Substitutions in a minibinder against 2-C-methyl-D-erythritol 2,4-cyclodiphosphate synthase

The target is bacterial 2-C-methyl-D-erythritol 2,4-cyclodiphosphate synthase, an enzyme of the non-mevalonate route to isoprenoids. The site consists mostly of loops, where proline rings lie among charged side chains, and the binder is a helical protein of 78 residues. All structures and binding outcomes described here are computed rather than measured.

Target sequence: MRIGIGIDVHQFAEGRKLIIGGVEVPSPIGLLGHSDADVLLHAISDALLGAAALGDIGKHFPDTSPDYKDADSMELLRHVCKLLEQEGYKPVNVDTMLLLEKPKIAPYIDQMRRNIARCLGLEINAVSVKATTNEKLGYVGRQEGACAHAVCLIENA

Starting binder sequence: DRYRDIWEEIYDIIVDAELPPETHELMLKFGKKEREGMSKEFLIELLEELKKAAEKAKKEGDKEELFKKMEEIKKKLN

Predicted structure:
Amino acid sequence: MRIGIGIDVHQFAEGRKLIIGGVEVPSPIGLLGHSDADVLLHAISDALLGAAALGDIGKHFPDTSPDYKDADSMELLRHVCKLLEQEGYKPVNVDTMLLLEKPKIAPYIDQMRRNIARCLGLEINAVSVKATTNEKLGYVGRQEGACAHAVCLIENA
Amino acid sequence: DRYRDIWEEIYDIIVDAELPPETHELMLKFGKKEREGMSKEFLIELLEELKKAAEKAKKEGDKEELFKKMEEIKKKLN
């Protein structure tokens, strides 16, 4: 049994869709990044890679590669799962926390959990997605960006 | 800007009132328009469409408070 942690941050930007957990959330602005900037899936990817001691998402999906411009972060997560399988691991559970002031994501959490569970080969009760504001403090509180934390367990397959 | 703040206020009302799935699609449509340029006319249209959806879905007591909030927002647009 191995533990992993991932933390990801993306800046809010005009002209971007807001994609979180593979769900497009209605929003006037989205998150900036080389991929679709899905901060939640990136944090999960980093947690899984970390648990397997495979580095981070930047090692495996470099921002300098045009192959990943506006890439679907769910596909990146699927690639991470294949890397785990090659190392003889499988996911056990994932717990996550999103820090953003707006928009409220509660209506979309169950779909995010379903998307993640399907990708990881897990039951929905093994995937937890939570959200909180930053109490108007810091870059999250000023609505300059969003942060995601992910923790996971993996085991020998 | 002012219209983005009003859009966010409308969004919060929809979430708090737990409006039905078709309002979700409306919000996506208007979120895309806001990324391309927000106007008073688009926000008024959004409020009218949400009012129609709410009339179909909510109990009478919930509708009264919801429509009061929508009217207050509409006044902010004038």
């Amino acid at each position: 049994m191995r533990i992993g942690i991932g933390i990801d941050v993306h800046q809010f930007a005009e002209g971007r869709k807001l994609i979180i957990g593979g769900v497009e959330v209605p929003s006037p602005i989205g998150l900036l990044g080389h991929s679709d900037a899905d901060v939640l899936l990136h944090a999960i990817s980093d947690a899984l890679l970390g648990a397997a001691a495979l580095g981070d998402i930047g090692k495996h999906f470099p921002d300098t590669s045009p192959d990943y411009k506006d890439a679907d972060s769910m596909e990146l997560l699927r690639h991470v799962c294949k890397l785990l399988e090659q190392e003889g691991y499988k996911p056990v559970n994932v717990d996550t926390m999103l820090l953003l002031e707006k928009p409220k994501i509660a209506p979309y959490i169950d779909q995010m959990r379903r998307n993640i569970a399907r990708c990881l080969g897990l039951e929905i009760n093994a995937v937890s997605v939570k959200a909180t504001t930053n109490e108007k403090l810091g870059y999250v509180g000023r609505q300059e960006g969003a942060c995601a934390h992910a923790v996971c367990l993996i085991e020998n397959a | 800007d002012r219209y983005r703040d009003i859009w966010e206020e409308i969004y919060d009302i929809i979430v708090d009132a737990e409006l039905p799935p078709e309002t979700h699609e409306l919000m996506l449509k208007f979120g895309k328009k806001e990324r391309e340029g927000m106007s008073k006319e688009f926000l008024i249209e959004l409020l009218e469409e949400l009012k129609k959806a709410a009339e179909k879905a909510k109990k009478e007591g919930d509708k009264e408070e919801l429509f009061k909030k929508m009217e207050e927002i509409k006044k902010k647009l004038n």

In the starting model, helix 1 of the binder lays Trp7 across target Pro26, Ser27 and Pro28, and sets Tyr11 against target Pro26, Pro103 and Lys104. Binder Glu8 and Asp12 form salt bridges with target Lys102, as does Asp16 with target Lys104. From helix 2, His24 hydrogen-bonds to target Tyr108, while Leu28 rests on target Glu24 and Pro26.

1. The substitution p.Gly31Ala is predicted to bind much more tightly than the starting design. Gly31, in helix 2, only grazes target Ser27 and Pro28, whereas alanine sits against Pro26 and Ser27. The added methyl group probably fills a small gap, and alanine may also steady the helix. This candidate becomes the best design so far.

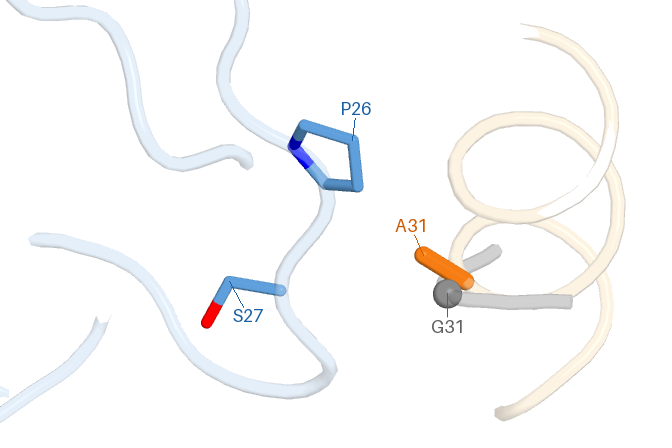
Close-up of p.Gly31Ala with target Pro26 and Ser27, showing the old residue in gray, the new one in orange and target residues in blue. Throughout, dashed lines are the polar contacts of just the one model drawn; the discussion ignores those that don't recur across predictions.

2. With p.Val15Leu, the candidate ranks far below the best design so far. Both side chains reach from helix 1 to target Lys104 and Pro107, but the salt bridge to Lys104 passes from binder Asp16 to Asp12. The longer leucine may displace the lysine from a more favorable position. Val15 is retained.

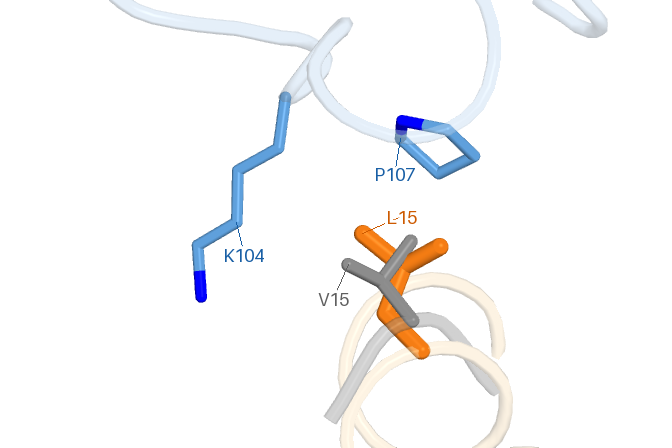
The p.Val15Leu substitution beside target Lys104 and Pro107.

3. Introducing p.Leu28Tyr is expected to hurt binding greatly. Leu28, in helix 2, lies against target Glu24 and Pro26, and the tyrosine variant cannot be placed reliably on the target. A rigid ring may be too large for this space, although that remains an inference. Leucine stays.

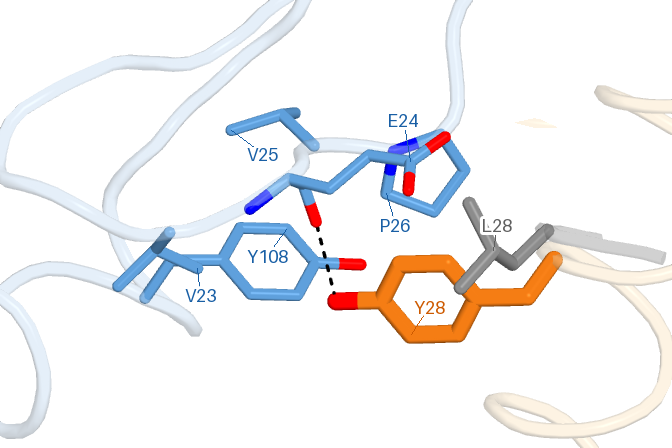
View of p.Leu28Tyr with target Val23, Glu24, Val25, Pro26 and Tyr108.

4. The p.Glu8Leu substitution is computed to be unfavorable. In the best design so far, Glu8 of helix 1 leans on target Lys102. Leucine keeps that contact, while binder Asp12 loses touch with target Lys104. Removing a negative charge beside a lysine, with no new packing partner in return, plausibly accounts for the decline, and the change is dropped.

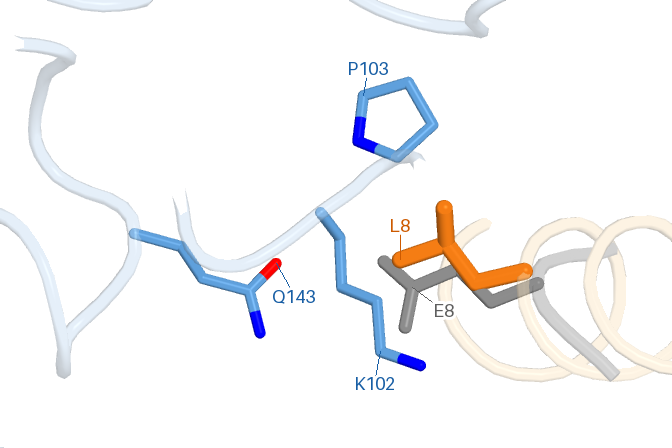
The p.Glu8Leu substitution with target Lys102, Pro103 and Gln143.

5. The candidate p.Trp7Phe + p.Ala31Ser is predicted to bind more weakly. Trp7 in helix 1 covers target Pro26 and Pro28, whereas the smaller phenylalanine meets Ser27 and Pro28. Ser31 in helix 2 keeps the contacts of alanine, and binder Asp12 parts from target Lys104. Either reduced proline coverage or the polarity and lower helix propensity of serine could be responsible. Neither substitution is kept.

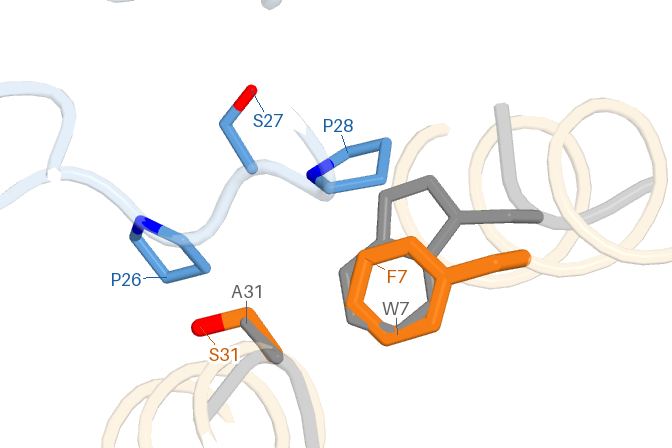
Close-up of p.Trp7Phe + p.Ala31Ser with target Pro26, Ser27 and Pro28.

6. The substitution p.Val15Trp is predicted to diminish binding sharply. Valine fits against target Lys104 and Pro107, but with tryptophan the model finds no dependable binding arrangement. Together with the leucine result, this suggests little spare room at this point on helix 1, and valine remains.

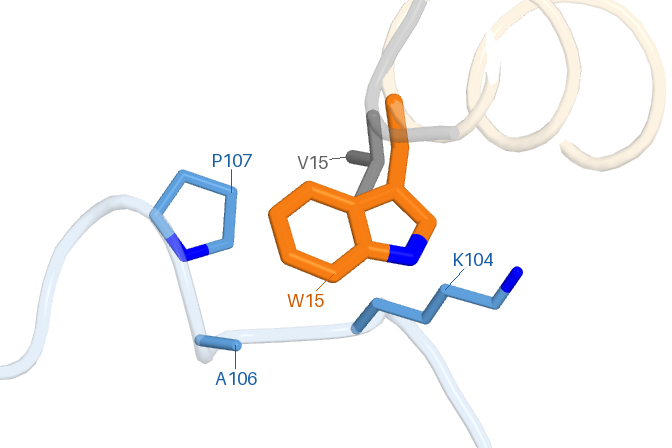
View of p.Val15Trp with target Lys104, Ala106 and Pro107.

7. A candidate carrying p.Tyr11Thr ranks far lower. Tyr11 in helix 1 joins the two main segments of the site, touching target Pro26 on one side and Pro103 and Lys104 on the other, with a hydrogen bond to the Lys104 backbone. The variant's position on the target is uncertain, and threonine is probably too short to span this distance. Tyr11 is retained.

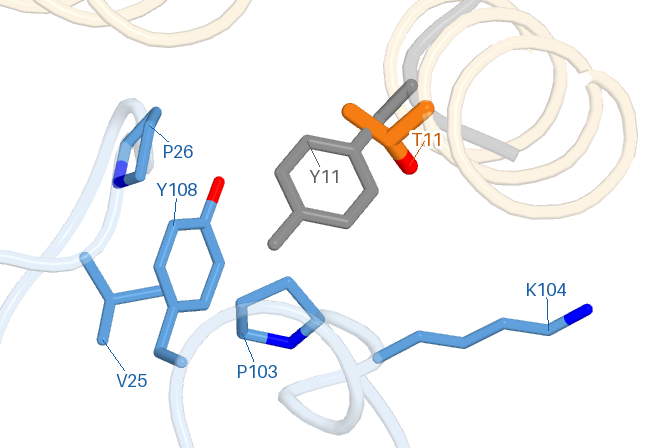
The p.Tyr11Thr substitution among target Val25, Pro26, Pro103, Lys104 and Tyr108.

8. The p.Lys32Met substitution is expected to hurt. At this helix 2 position, lysine and methionine alike only brush target Glu24, so direct contacts do not explain the result. A longer-range attraction between the lysine and that glutamate may be lost. The best design so far is unchanged.

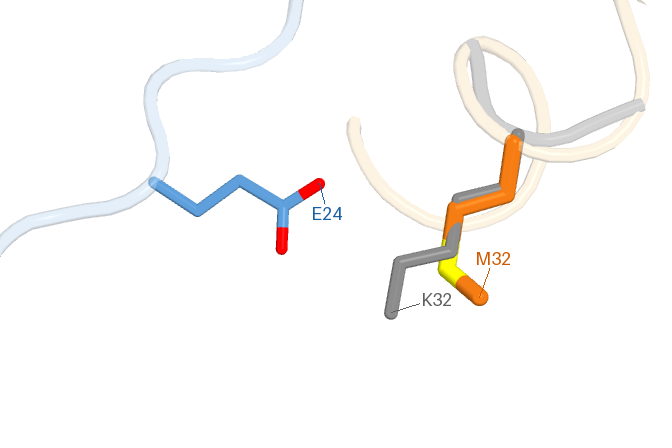
Close-up of p.Lys32Met with target Glu24.

9. With p.Asp12Gln, the binder is predicted to bind much more weakly. Asp12 in helix 1 forms a salt bridge with target Lys102 and lies against Lys104, and no trustworthy complex emerges for the variant. A neutral amide cannot supply the same charge pairing, which may explain the loss. Aspartate stays.

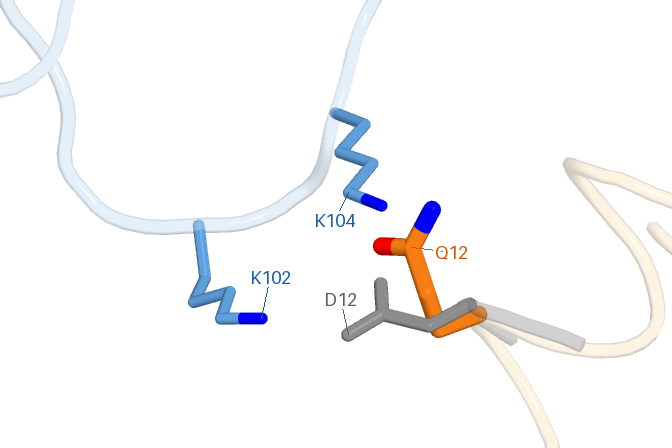
The p.Asp12Gln variant laid onto the earlier design's pose, with target Lys102 and Lys104.

10. The pair p.Tyr11Phe + p.Met27Ile is computed to be strongly unfavorable. Phenylalanine lacks the hydroxyl through which Tyr11 can bond to the backbone of target Lys104. In helix 2, a branched isoleucine replaces the flexible methionine that touches target Pro26. The variant has no reliable placement and the two effects cannot be separated, so the worth of the hydrogen bond alone remains open. Both changes are discarded.

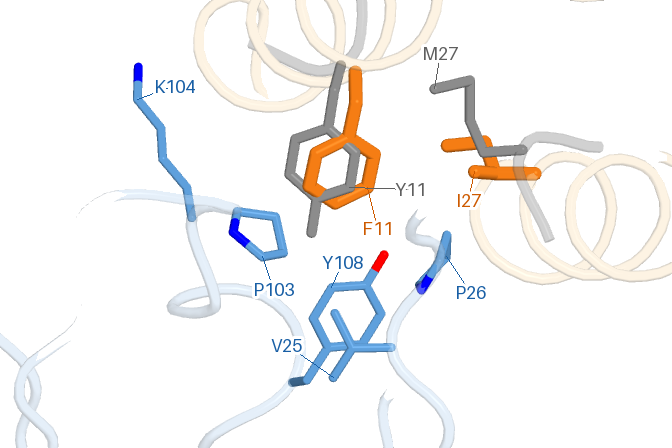
View of p.Tyr11Phe + p.Met27Ile with target Val25, Pro26, Pro103, Lys104 and Tyr108.

11. Combining p.Ala31Gly + p.Arg35Met gives a candidate that ranks much lower. In helix 2, Gly31 gives up target Pro26 and scarcely reaches Ser27, while Met35 loses the arginine's contact with target Gly15. Binder Trp7 gains a contact with target Ser27. Candidate 1 suggests that the return to glycine could explain much of the decline, leaving the share of methionine unclear. Ala31 and Arg35 remain.

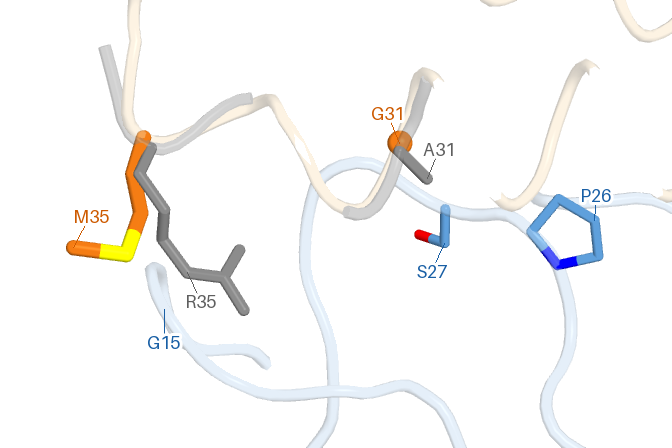
Close-up of p.Ala31Gly + p.Arg35Met with target Gly15, Pro26 and Ser27.

12. The candidate p.Glu8Tyr + p.Glu34Tyr is predicted to bind more tightly. In helix 1, Tyr8 keeps the contact with target Lys102 and extends to Pro28 and Pro103, which leucine at this position does not do. In helix 2, Tyr34 stays on target Pro28 and removes a negative charge from the vicinity of target Glu14. Binder Arg4 also gains target Ile29, and Arg35 meets target Lys17 and hydrogen-bonds to the Ser27 backbone. Aromatic packing on prolines and relief of charge repulsion are both plausible causes, and neither is isolated. Both tyrosines join Ala31 in the best design so far.

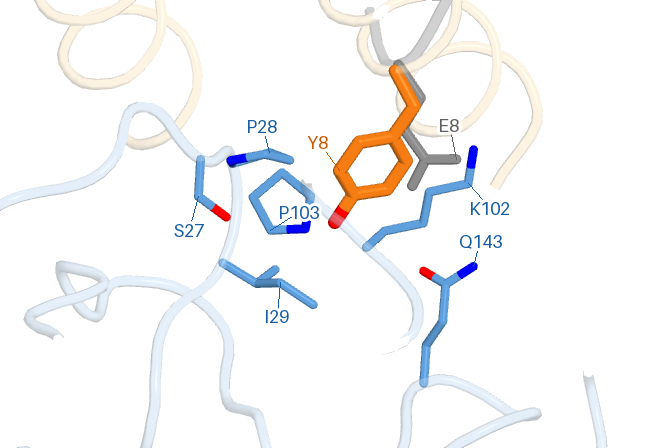
The p.Glu8Tyr substitution with target Ser27, Pro28, Ile29, Lys102, Pro103 and Gln143.

13. The substitution p.Leu50Phe is predicted to boost binding greatly. Position 50 lies in helix 3, and neither residue makes lasting contact with the target. Elsewhere, binder Met27 and Ala31 lose target Pro26, Asp12 loses target Lys104, and Asp1 approaches the like-charged target Glu14. These shifts do not explain the gain, which may instead reflect altered packing within the binder. Phe50 is carried forward.

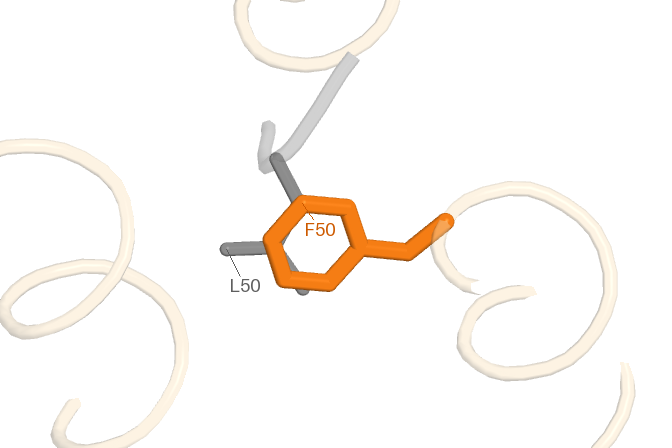
Close-up of p.Leu50Phe, with the old binder laid onto the new pose and no target residue near enough to draw.

14. With p.His24Trp, the candidate ranks far below the best design so far. His24 in helix 2 nestles against target Pro107 and Tyr108 and hydrogen-bonds to the latter. The tryptophan variant yields no convincing complex, possibly because its larger ring cannot preserve that fit or bonding geometry. Histidine is retained.

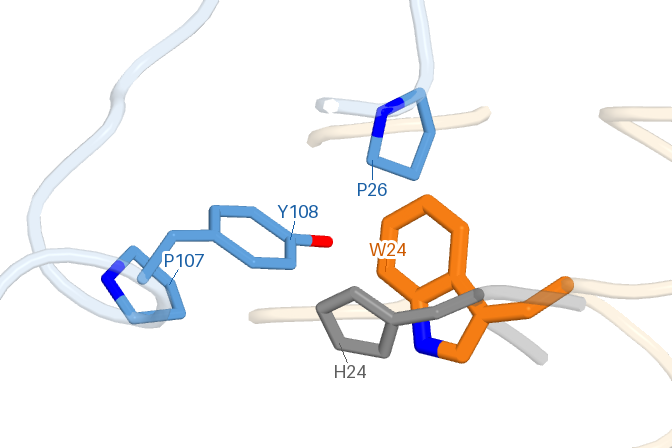
View of p.His24Trp with target Pro26, Pro107 and Tyr108.

15. Introducing p.Asp12Tyr is computed to be highly unfavorable. Tyrosine trades the salt bridge to target Lys102 for contacts with Pro103 and Lys104, including a hydrogen bond to the Lys104 backbone. Binder Met27 and Ala31 return to the target's Pro26 loop, but Val15 loses target Lys104 and His24 loses target Pro107. As with glutamine, the missing charge is a likely cause, and the added contacts apparently do not compensate. Asp12 stays.

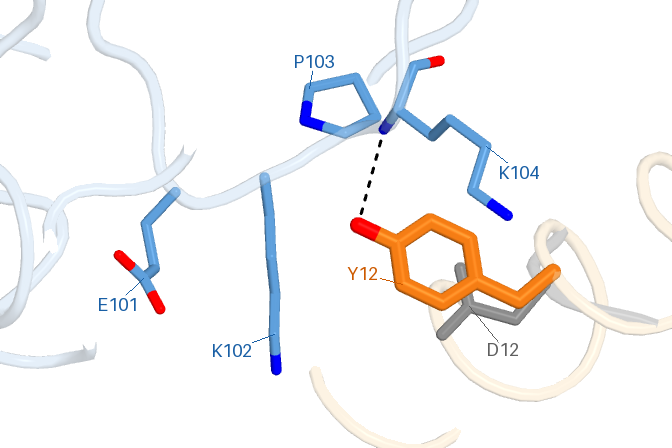
The p.Asp12Tyr substitution beside target Glu101, Lys102, Pro103 and Lys104.

16. The p.Asp16Pro substitution is expected to hurt severely. Asp16 pairs with target Lys104, whereas proline holds no stable target contact. Binder Val15 shifts from target Lys104 to Tyr108, and His24 from target Pro107 to Pro26. Proline both removes the charge and may distort helix 1, so either effect could contribute. It is not adopted.

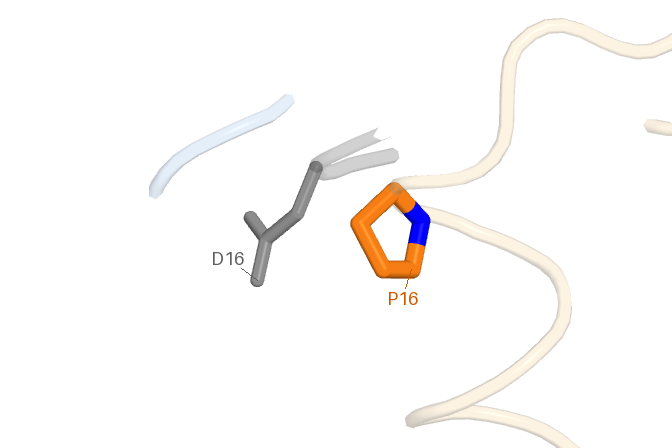
Close-up of p.Asp16Pro, with the old binder laid onto the new pose and no target residue within drawing range.

17. A candidate carrying p.Glu65Lys ranks about level with the best design so far. Neither side chain engages the target consistently from this position in helix 4, which probably explains why reversing the charge matters so little. Glu65 remains.

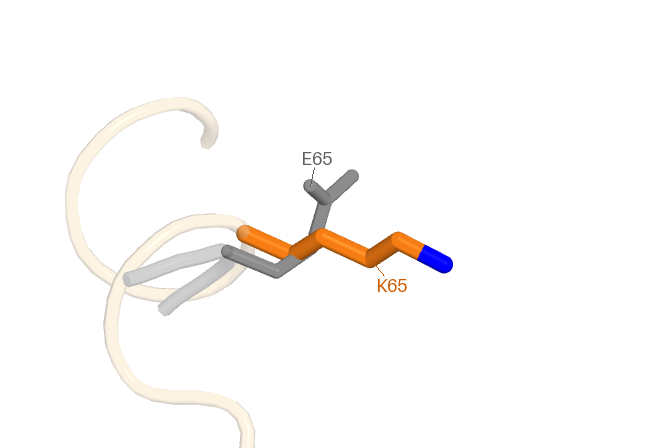
View of p.Glu65Lys, with no target residue close enough to show.

18. The pair p.Asp12Glu + p.Arg35Leu is predicted to diminish binding. Glu12 keeps the negative charge but loses the salt bridge, only skimming target Lys102 and Lys104, while Leu35 touches target Gly15 as arginine does. Binder Tyr3 gains target Pro28 and Tyr34 hydrogen-bonds to target Glu14, but Tyr11 loses target Pro26 and Val15 loses target Lys104. Side-chain length may therefore matter at position 12, although the loss of arginine could also contribute. Neither change is kept.

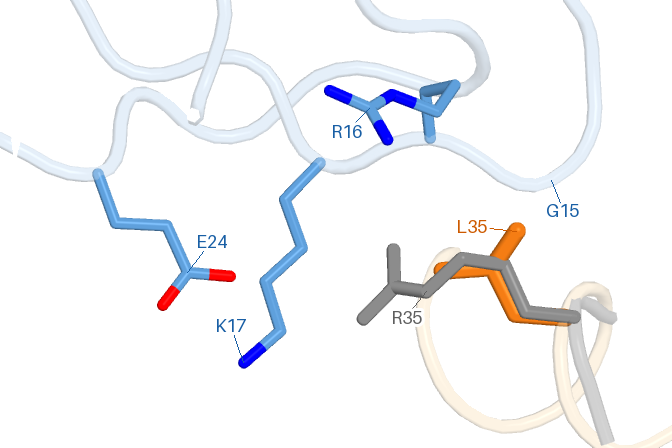
The p.Arg35Leu substitution with target Gly15, Arg16, Lys17 and Glu24.

The best design overall is candidate 13, which carries p.Glu8Tyr + p.Gly31Ala + p.Glu34Tyr + p.Leu50Phe. It is predicted to bind much more tightly than the starting design, and its interface is modelled with confidence.

Final binder sequence: DRYRDIWYEIYDIIVDAELPPETHELMLKFAKKYREGMSKEFLIELLEEFKKAAEKAKKEGDKEELFKKMEEIKKKLN

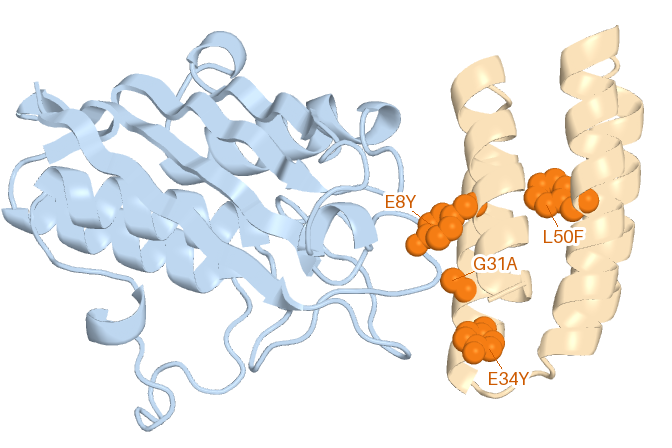
The whole final complex, with the target in pale blue, the binder in pale orange and side chains that differ from the start as orange spheres.

Against this target, the predictions favor aromatic rings over the prolines and acidic side chains beside the lysines. On binder helix 1, Trp7, Tyr8 and Tyr11 together cover target Pro26, Pro28 and Pro103, with Tyr11 also bonding to the Lys104 backbone. Aspartates at binder positions 12 and 16 pair with target Lys102 and Lys104, and a compact valine suits position 15. On helix 2, the favored residues are histidine at 24 for target Tyr108, leucine at 28 for target Glu24 and Pro26, alanine rather than glycine at 31, and lysine rather than methionine at 32. Tyr8 and Tyr34 are supported only as a pair, while Phe50 is favored without direct target contact. The predictions argue against enlarging binder positions 15, 24 or 28, shortening Tyr11, removing the charge of Asp12, or placing leucine at position 8 or proline at position 16.